Minibinder mutations against a thioesterase family protein

The binder covered the exposed edge of a sheet in the target, a thioesterase family protein, along with the neighbouring strands and a loop near the end of the chain.

Target sequence: METFTCTVPVRFSDLDAAGVVNNAVYATYLEEARVAFAREVVGIDGHDEFPFFVVSLDLEYHAPIRELADVTVAVTVQHVGETSFTLAYELTVDDHLVAEAETVQVAVDFETGEKRPVPEEWRARLG

Starting binder, 94 residues: SYLSAEEIAEEIRKFVKEKGLPEIADALEIVSETENEITLRFKKEGMSDEDWKKLREILKEYRFEQAEKSDDLFSNIINIFMDPNKGTIILEVN

The binder's third strand ran alongside target residues Leu57 to Tyr61, while its third helix and the following loop lay over the adjoining surface. All structures and binding outcomes here came from a predictive model, and none was measured. Each candidate was built on, and compared with, the best design up to that point, called the baseline.

Candidate 1. Ala67 to Val, Leu73 to His and Ile78 to Pro together gave a large predicted gain. At helix position 67, valine kept the backbone hydrogen bond to target Lys115 and added nonpolar contact with Val55 and Val104. In the loop, His73 gave up the leucine's hold on target Phe53, Val106, Val108 and Lys115, while Pro78 made a backbone hydrogen bond to Ser56, which the isoleucine had only grazed. Better hydrophobic filling and a stiffer loop may both have helped, but their shares could not be separated. All three mutations entered the baseline.

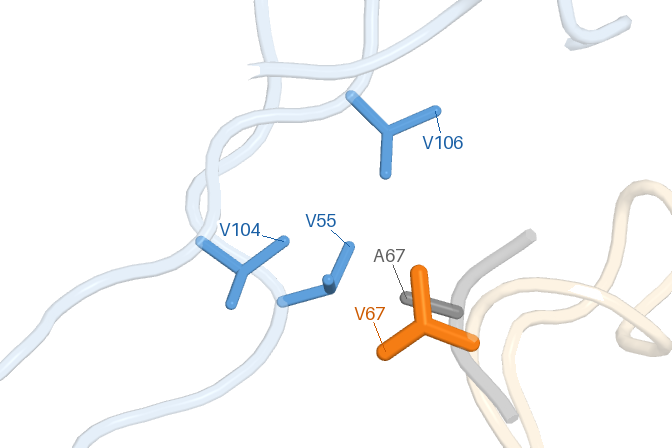
Ala67 to Val near target Val55, Val104 and Val106, with the old side chain gray, the new one orange and target residues blue, as in all close-ups. Throughout, dashed lines are the polar contacts of just the one model drawn; the text counts only contacts that most of the models share.

Candidate 2. With Asp83 to Tyr, in the third strand, the binder was more likely to bind, by the model. Both side chains lay against target Tyr61, but an aromatic ring probably suited that neighbour better than a small charged group. Binder Phe81 also gained contact with Tyr61. Tyr83 was carried forward.

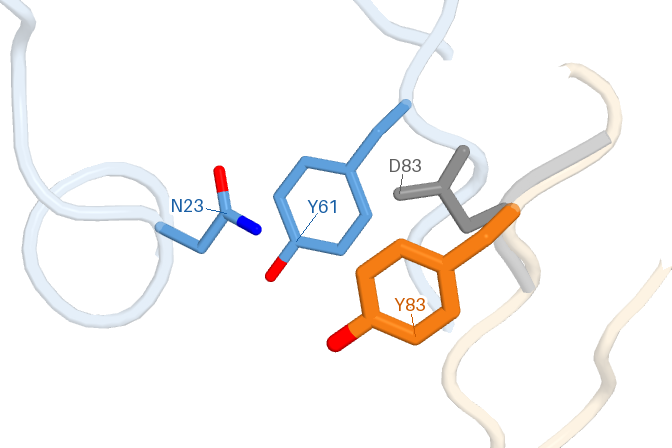
Asp83 to Tyr, with target Asn23 and Tyr61.

Candidate 3. Ser70 to Asp, in the loop after the third helix, produced a predicted loss. The serine's backbone had hydrogen bonded to target Lys115, whereas the aspartate held no lasting contact, despite a charge that might have attracted the lysine. New hydrogen bonds from binder Glu68 to target Ser84 and from binder Lys69 to Lys115 apparently did not compensate. Ser70 stayed.

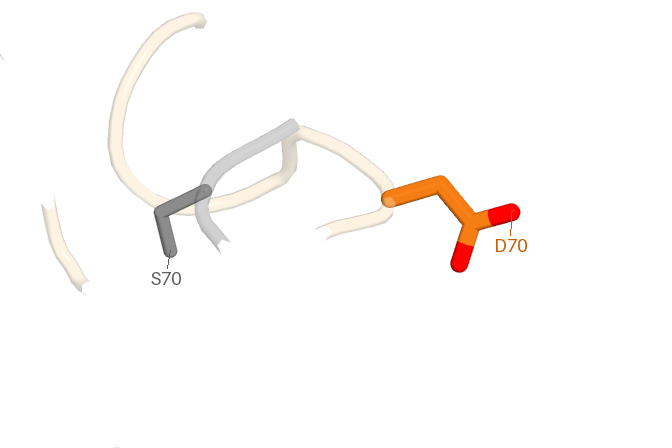
Ser70 to Asp, with the old binder laid onto the new pose and no target residue near enough to draw.

Candidate 4. Arg63 to Trp, Val67 to Ser and Ile80 to Gly made binding far less likely, by the model, which could not place the binder reliably. In the baseline, Arg63 formed salt bridges with target Asp58 and Glu102, Val67 covered Val55 and Val104, and Ile80 paired through its backbone with Leu57 and Leu59. Losing the charge, losing the nonpolar contact or loosening the strand with glycine could each have contributed. None was kept.

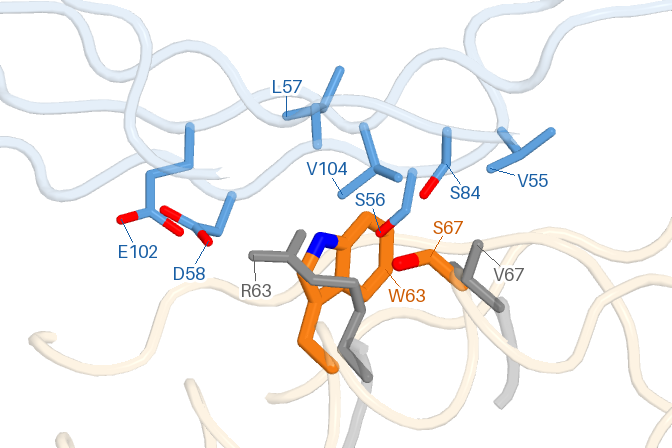
Arg63 to Trp and Val67 to Ser, laid onto the earlier pose, with target Val55 to Asp58, Ser84, Glu102 and Val104.

Candidate 5. Asp72 to Asn with Met82 to Glu brought a large predicted loss. In the loop, Asn72 removed a like-charge pairing with target Glu114 and preserved the hydrogen bond to the Lys115 backbone. In the strand, Glu82 retained the backbone bonds to target Leu59 and Tyr61, but lost the methionine's contact with Asp58 and put a negative charge beside Glu60. Position 82 seemed the likelier cause, though this pair alone could not show it. The baseline stood.

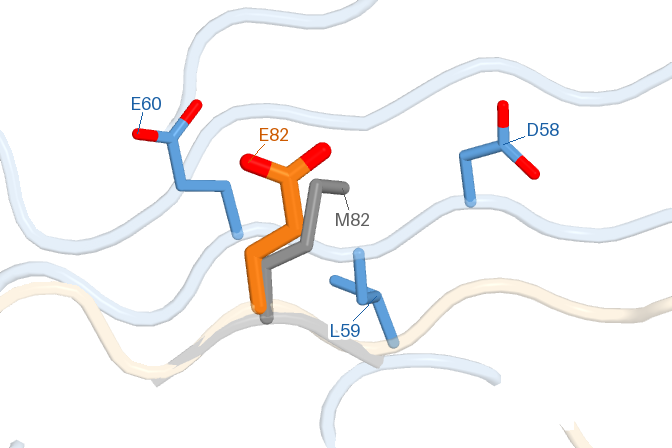
Met82 to Glu beside target Asp58, Leu59 and Glu60.

Candidate 6. Arg56 to Tyr, Lys60 to Gln and Phe74 to Ile led to a steep predicted loss. Both new helix residues hydrogen bonded to target Asp58, but the salt bridges from Arg56 to Glu60 and from Arg63 to Asp58 disappeared. In the baseline's loop, Phe74 spanned target Phe53, Val55, Val106, Val108 and Lys115, much of the patch once held by Leu73. The smaller isoleucine missed Phe53 and Val108. Reduced charge pairing and poorer coverage were both plausible causes, and the candidate was dropped.

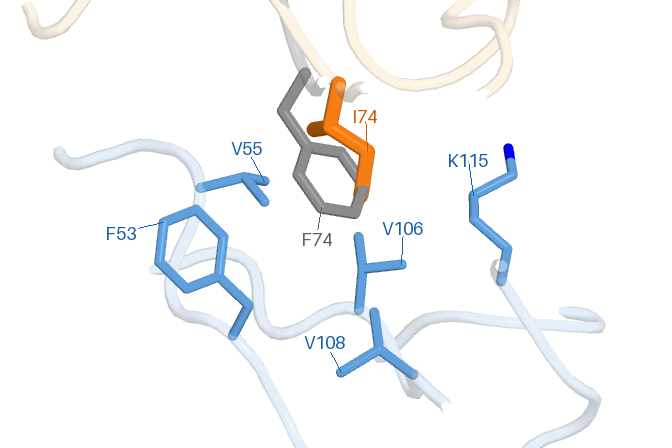
Phe74 to Ile, with target Phe53, Val55, Val106, Val108 and Lys115.

Candidate 7. Lys43 to Arg, in the second strand, left the binder much less likely to bind, by the model, and without a dependable pose. The lysine had no persistent contact with the target, and the mutation preserved its charge, so the contacts did not explain the result. Lys43 was retained.

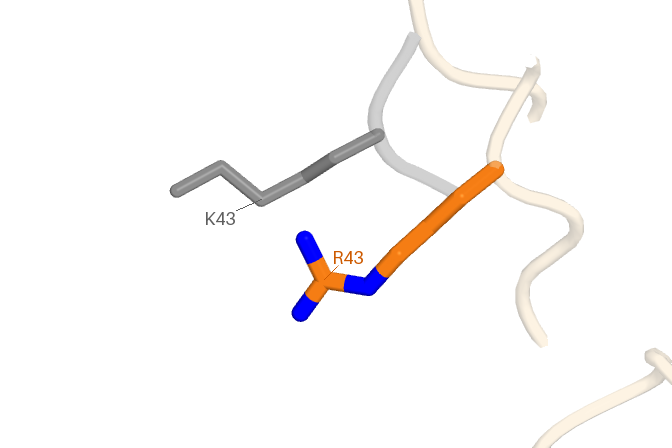
Lys43 to Arg, with no target residue within drawing range.

Candidate 8. Lys60 to Tyr and Val67 to Thr, both in the third helix, gave a large predicted loss and no trustworthy placement. Lys60 had only brushed target Asp58 and Glu102, though its charge complemented theirs. Threonine resembles valine in shape but would bring a hydroxyl toward target Val55 and Val104. Either mismatch may have mattered, and neither mutation was adopted.

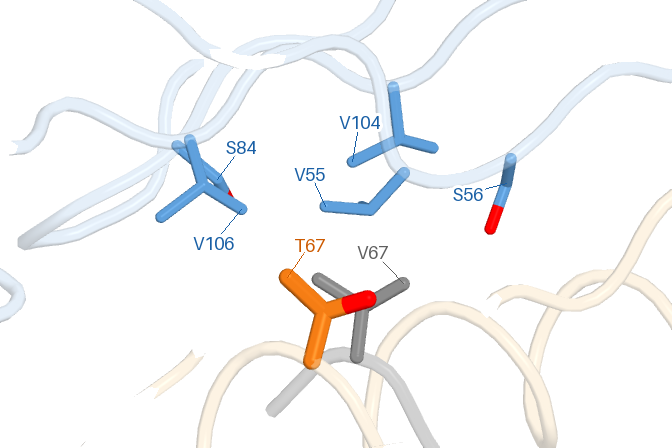
Val67 to Thr, with target Val55, Ser56, Ser84, Val104 and Val106.

Candidate 9. For Arg63 to Tyr, Asp72 to Thr and Met82 to Asp, the predicted loss was again large, with the binder's position unresolved. Tyrosine could not reproduce the arginine's salt bridges to target Asp58 and Glu102, and Asp82 would add negative charge near Asp58 and Glu60. Both plausibly worked against this acidic surface, while the effect of Thr72 near target Glu114 was unknown. The baseline was unchanged.

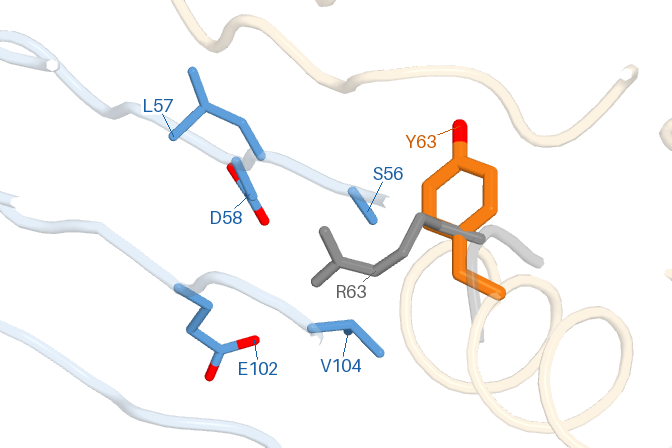
Arg63 to Tyr, with target Ser56, Leu57, Asp58, Glu102 and Val104.

Candidate 10. Met82 to Glu on its own made the binder far less likely to bind, by the model. Strand pairing with target Leu59 and Tyr61 survived, but the side chain again left Asp58 and sat near the like-charged Glu60. Binder Lys60 gained a salt bridge to target Glu102, and Arg63 lost its hydrogen bond to Ser56. This mutation was thus enough to account for candidate 5, probably through lost methionine packing compounded by repulsion. Met82 stayed.

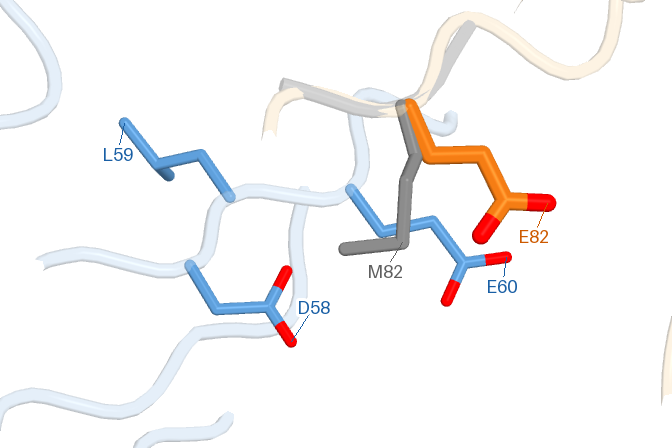
Met82 to Glu as a single mutation, with target Asp58, Leu59 and Glu60.

Candidate 11. Arg56 to Gln, Asn79 to Thr and Pro84 to Gly resulted in a heavy predicted loss, and no convincing complex emerged. Arg56 had paired with target Glu60, Asn79 had hydrogen bonded to the Leu57 backbone, and Pro84 had rested on Glu60. The mutations may have weakened both ends of the paired strand while removing a helpful charge. All were discarded.

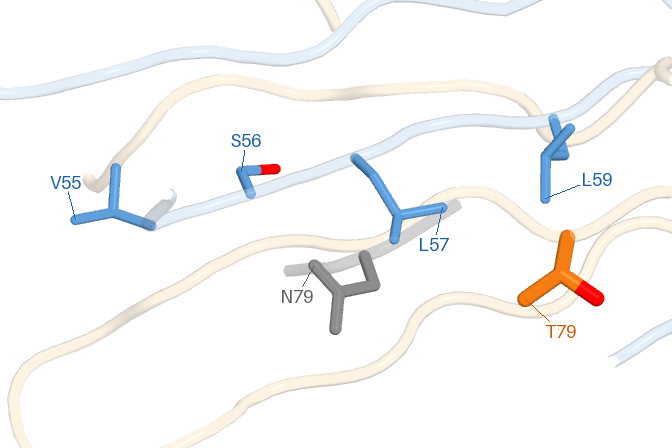
Asn79 to Thr, laid onto the earlier pose, with target Val55, Ser56, Leu57 and Leu59.

Candidate 12. Met82 to Lys caused a large predicted loss. A positive charge might have suited target Asp58 and Glu60, yet the lysine touched only Tyr61, and the backbone bonds to Leu59 and Tyr61 vanished. Binder Arg63 and Val67 also lost contact with target Val104. With charges of both signs faring badly, the site appeared to prefer methionine's uncharged, flexible chain lying across the acidic pair. The baseline held.

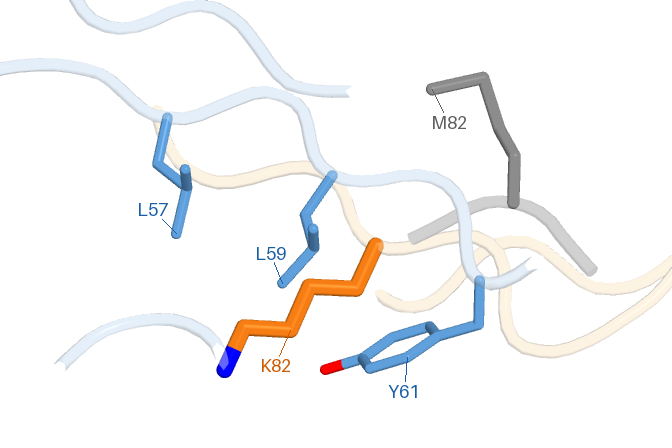
Met82 to Lys, with the old binder laid onto the new pose and target Leu57, Leu59 and Tyr61 drawn.

Candidate 13. Phe74 to Ile, Met82 to Asp and Pro84 to Gly made binding much less likely, by the model. Ile74 merely skimmed target Phe53 and Val55, Asp82 kept the strand pairing but placed its charge by Glu60, and Gly84 lost the proline's contact with Glu60. New salt bridges from binder Arg56 and Lys60 apparently could not offset these changes, whose separate costs were unknown. None was carried forward.

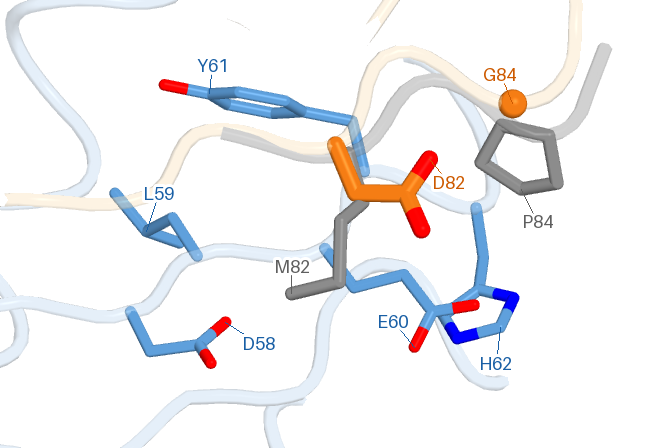
Met82 to Asp and Pro84 to Gly along target Asp58 to His62.

Candidate 14. Phe64 to Val, Pro78 to Gly and Pro84 to Gly gave a large predicted loss, and the binder shifted on the target. Val64 made only glancing contact with target His79, where the phenylalanine had rested, and Gly78 lost the backbone bond to Ser56. Gly84 now paired with target Leu59 and Tyr61, the usual partners of Met82. This suggested that the strand had slipped, perhaps because flexible glycines replaced the prolines flanking it. The candidate was set aside.

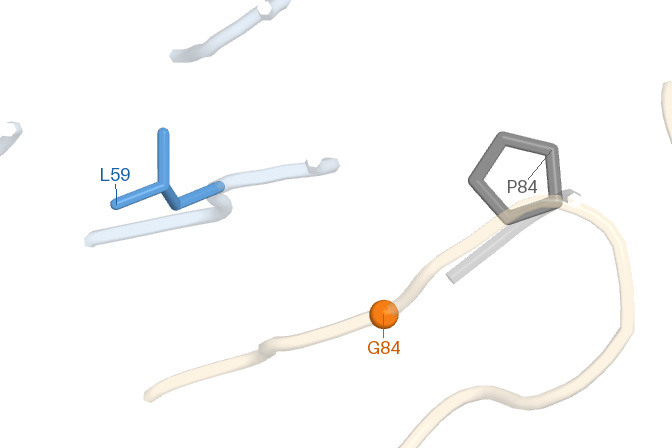
Pro84 to Gly, with the old binder laid onto the new pose and target Leu59 drawn.

Candidate 15. Arg56 to Lys and Phe64 to Arg, both in the third helix, yielded a predicted gain. Lys56 preserved the salt bridge to target Glu60. Arg64 gave up the contact with His79 and found no stable partner, and binder Asn85 lost its hydrogen bond to the target His62 backbone. The contacts did not explain the improvement, although they showed that the ring at position 64 was dispensable in this combination. Both mutations joined the baseline.

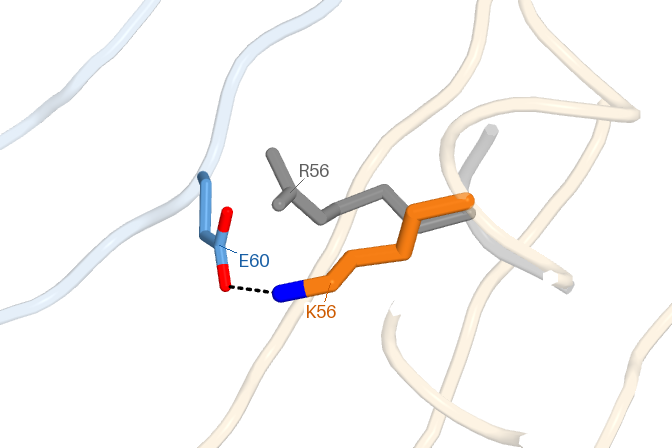
Arg56 to Lys beside target Glu60.

Candidate 16. With Val67 to Glu, Pro78 to Tyr and Asn79 to His, the binder was far less likely to bind, by the model. Glu67 formed a salt bridge with target Lys115 but abandoned Val55 and Val104. Tyr78 lost the proline's backbone bond to Ser56, while His79 maintained the bond to Leu57. The new charge pair apparently did not repay what the group of mutations cost, and the baseline remained.

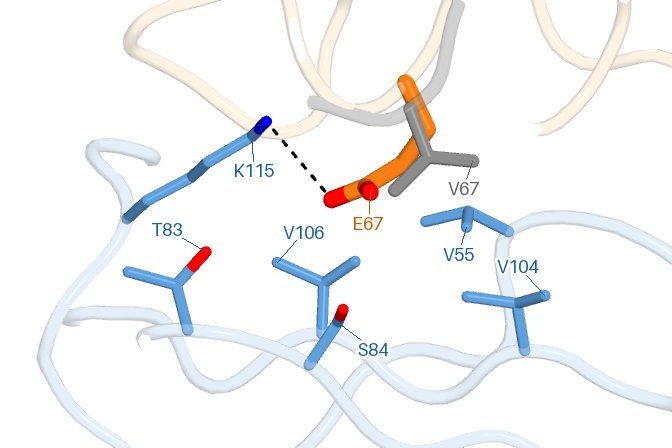
Val67 to Glu, with target Val55, Thr83, Ser84, Val104, Val106 and Lys115.

The best design was candidate 15, carrying Arg56 to Lys, Phe64 to Arg, Ala67 to Val, Leu73 to His, Ile78 to Pro and Asp83 to Tyr. It showed a large predicted gain over the start, and its interface was modelled with confidence.

Final sequence: SYLSAEEIAEEIRKFVKEKGLPEIADALEIVSETENEITLRFKKEGMSDEDWKKLKEILKEYRREQVEKSDDHFSNIPNIFMYPNKGTIILEVN

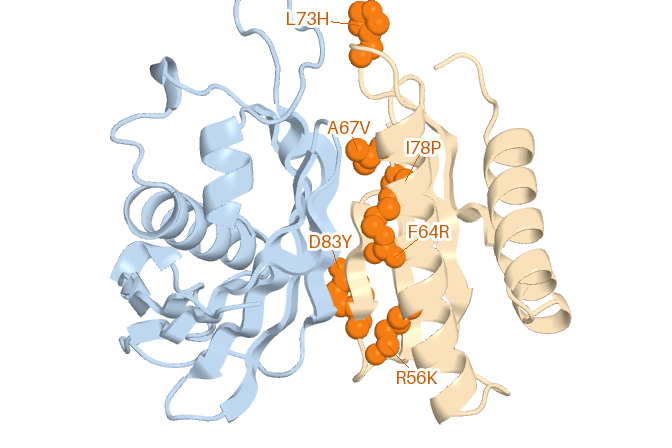
The whole final complex, with the target pale blue, the binder pale orange and side chains that differ from the start as orange spheres.

On this target, the predictions favored a binder strand paired with Leu57 to Tyr61 through Asn79, Ile80 and Met82, flanked by prolines at 78 and 84. Single mutations supported uncharged methionine at binder position 82, an aromatic ring at 83 against target Tyr61, and serine over aspartate at 70 near target Lys115. Combined mutations pointed less firmly to valine at 67 on target Val55 and Val104, and phenylalanine at 74 across the hydrophobic patch around Phe53, Val106 and Val108. They also favored positive helix residues at 56, 60 and 63, facing target Glu60, Asp58 and Glu102. The changes to avoid, by the model, were a charge of either sign at 82, aspartate at 70 and, for unexplained reasons, arginine at 43. Polar residues at 67, aromatics at 63, isoleucine at 74 and glycines in or beside the paired strand were also suspect, though tested only alongside other mutations.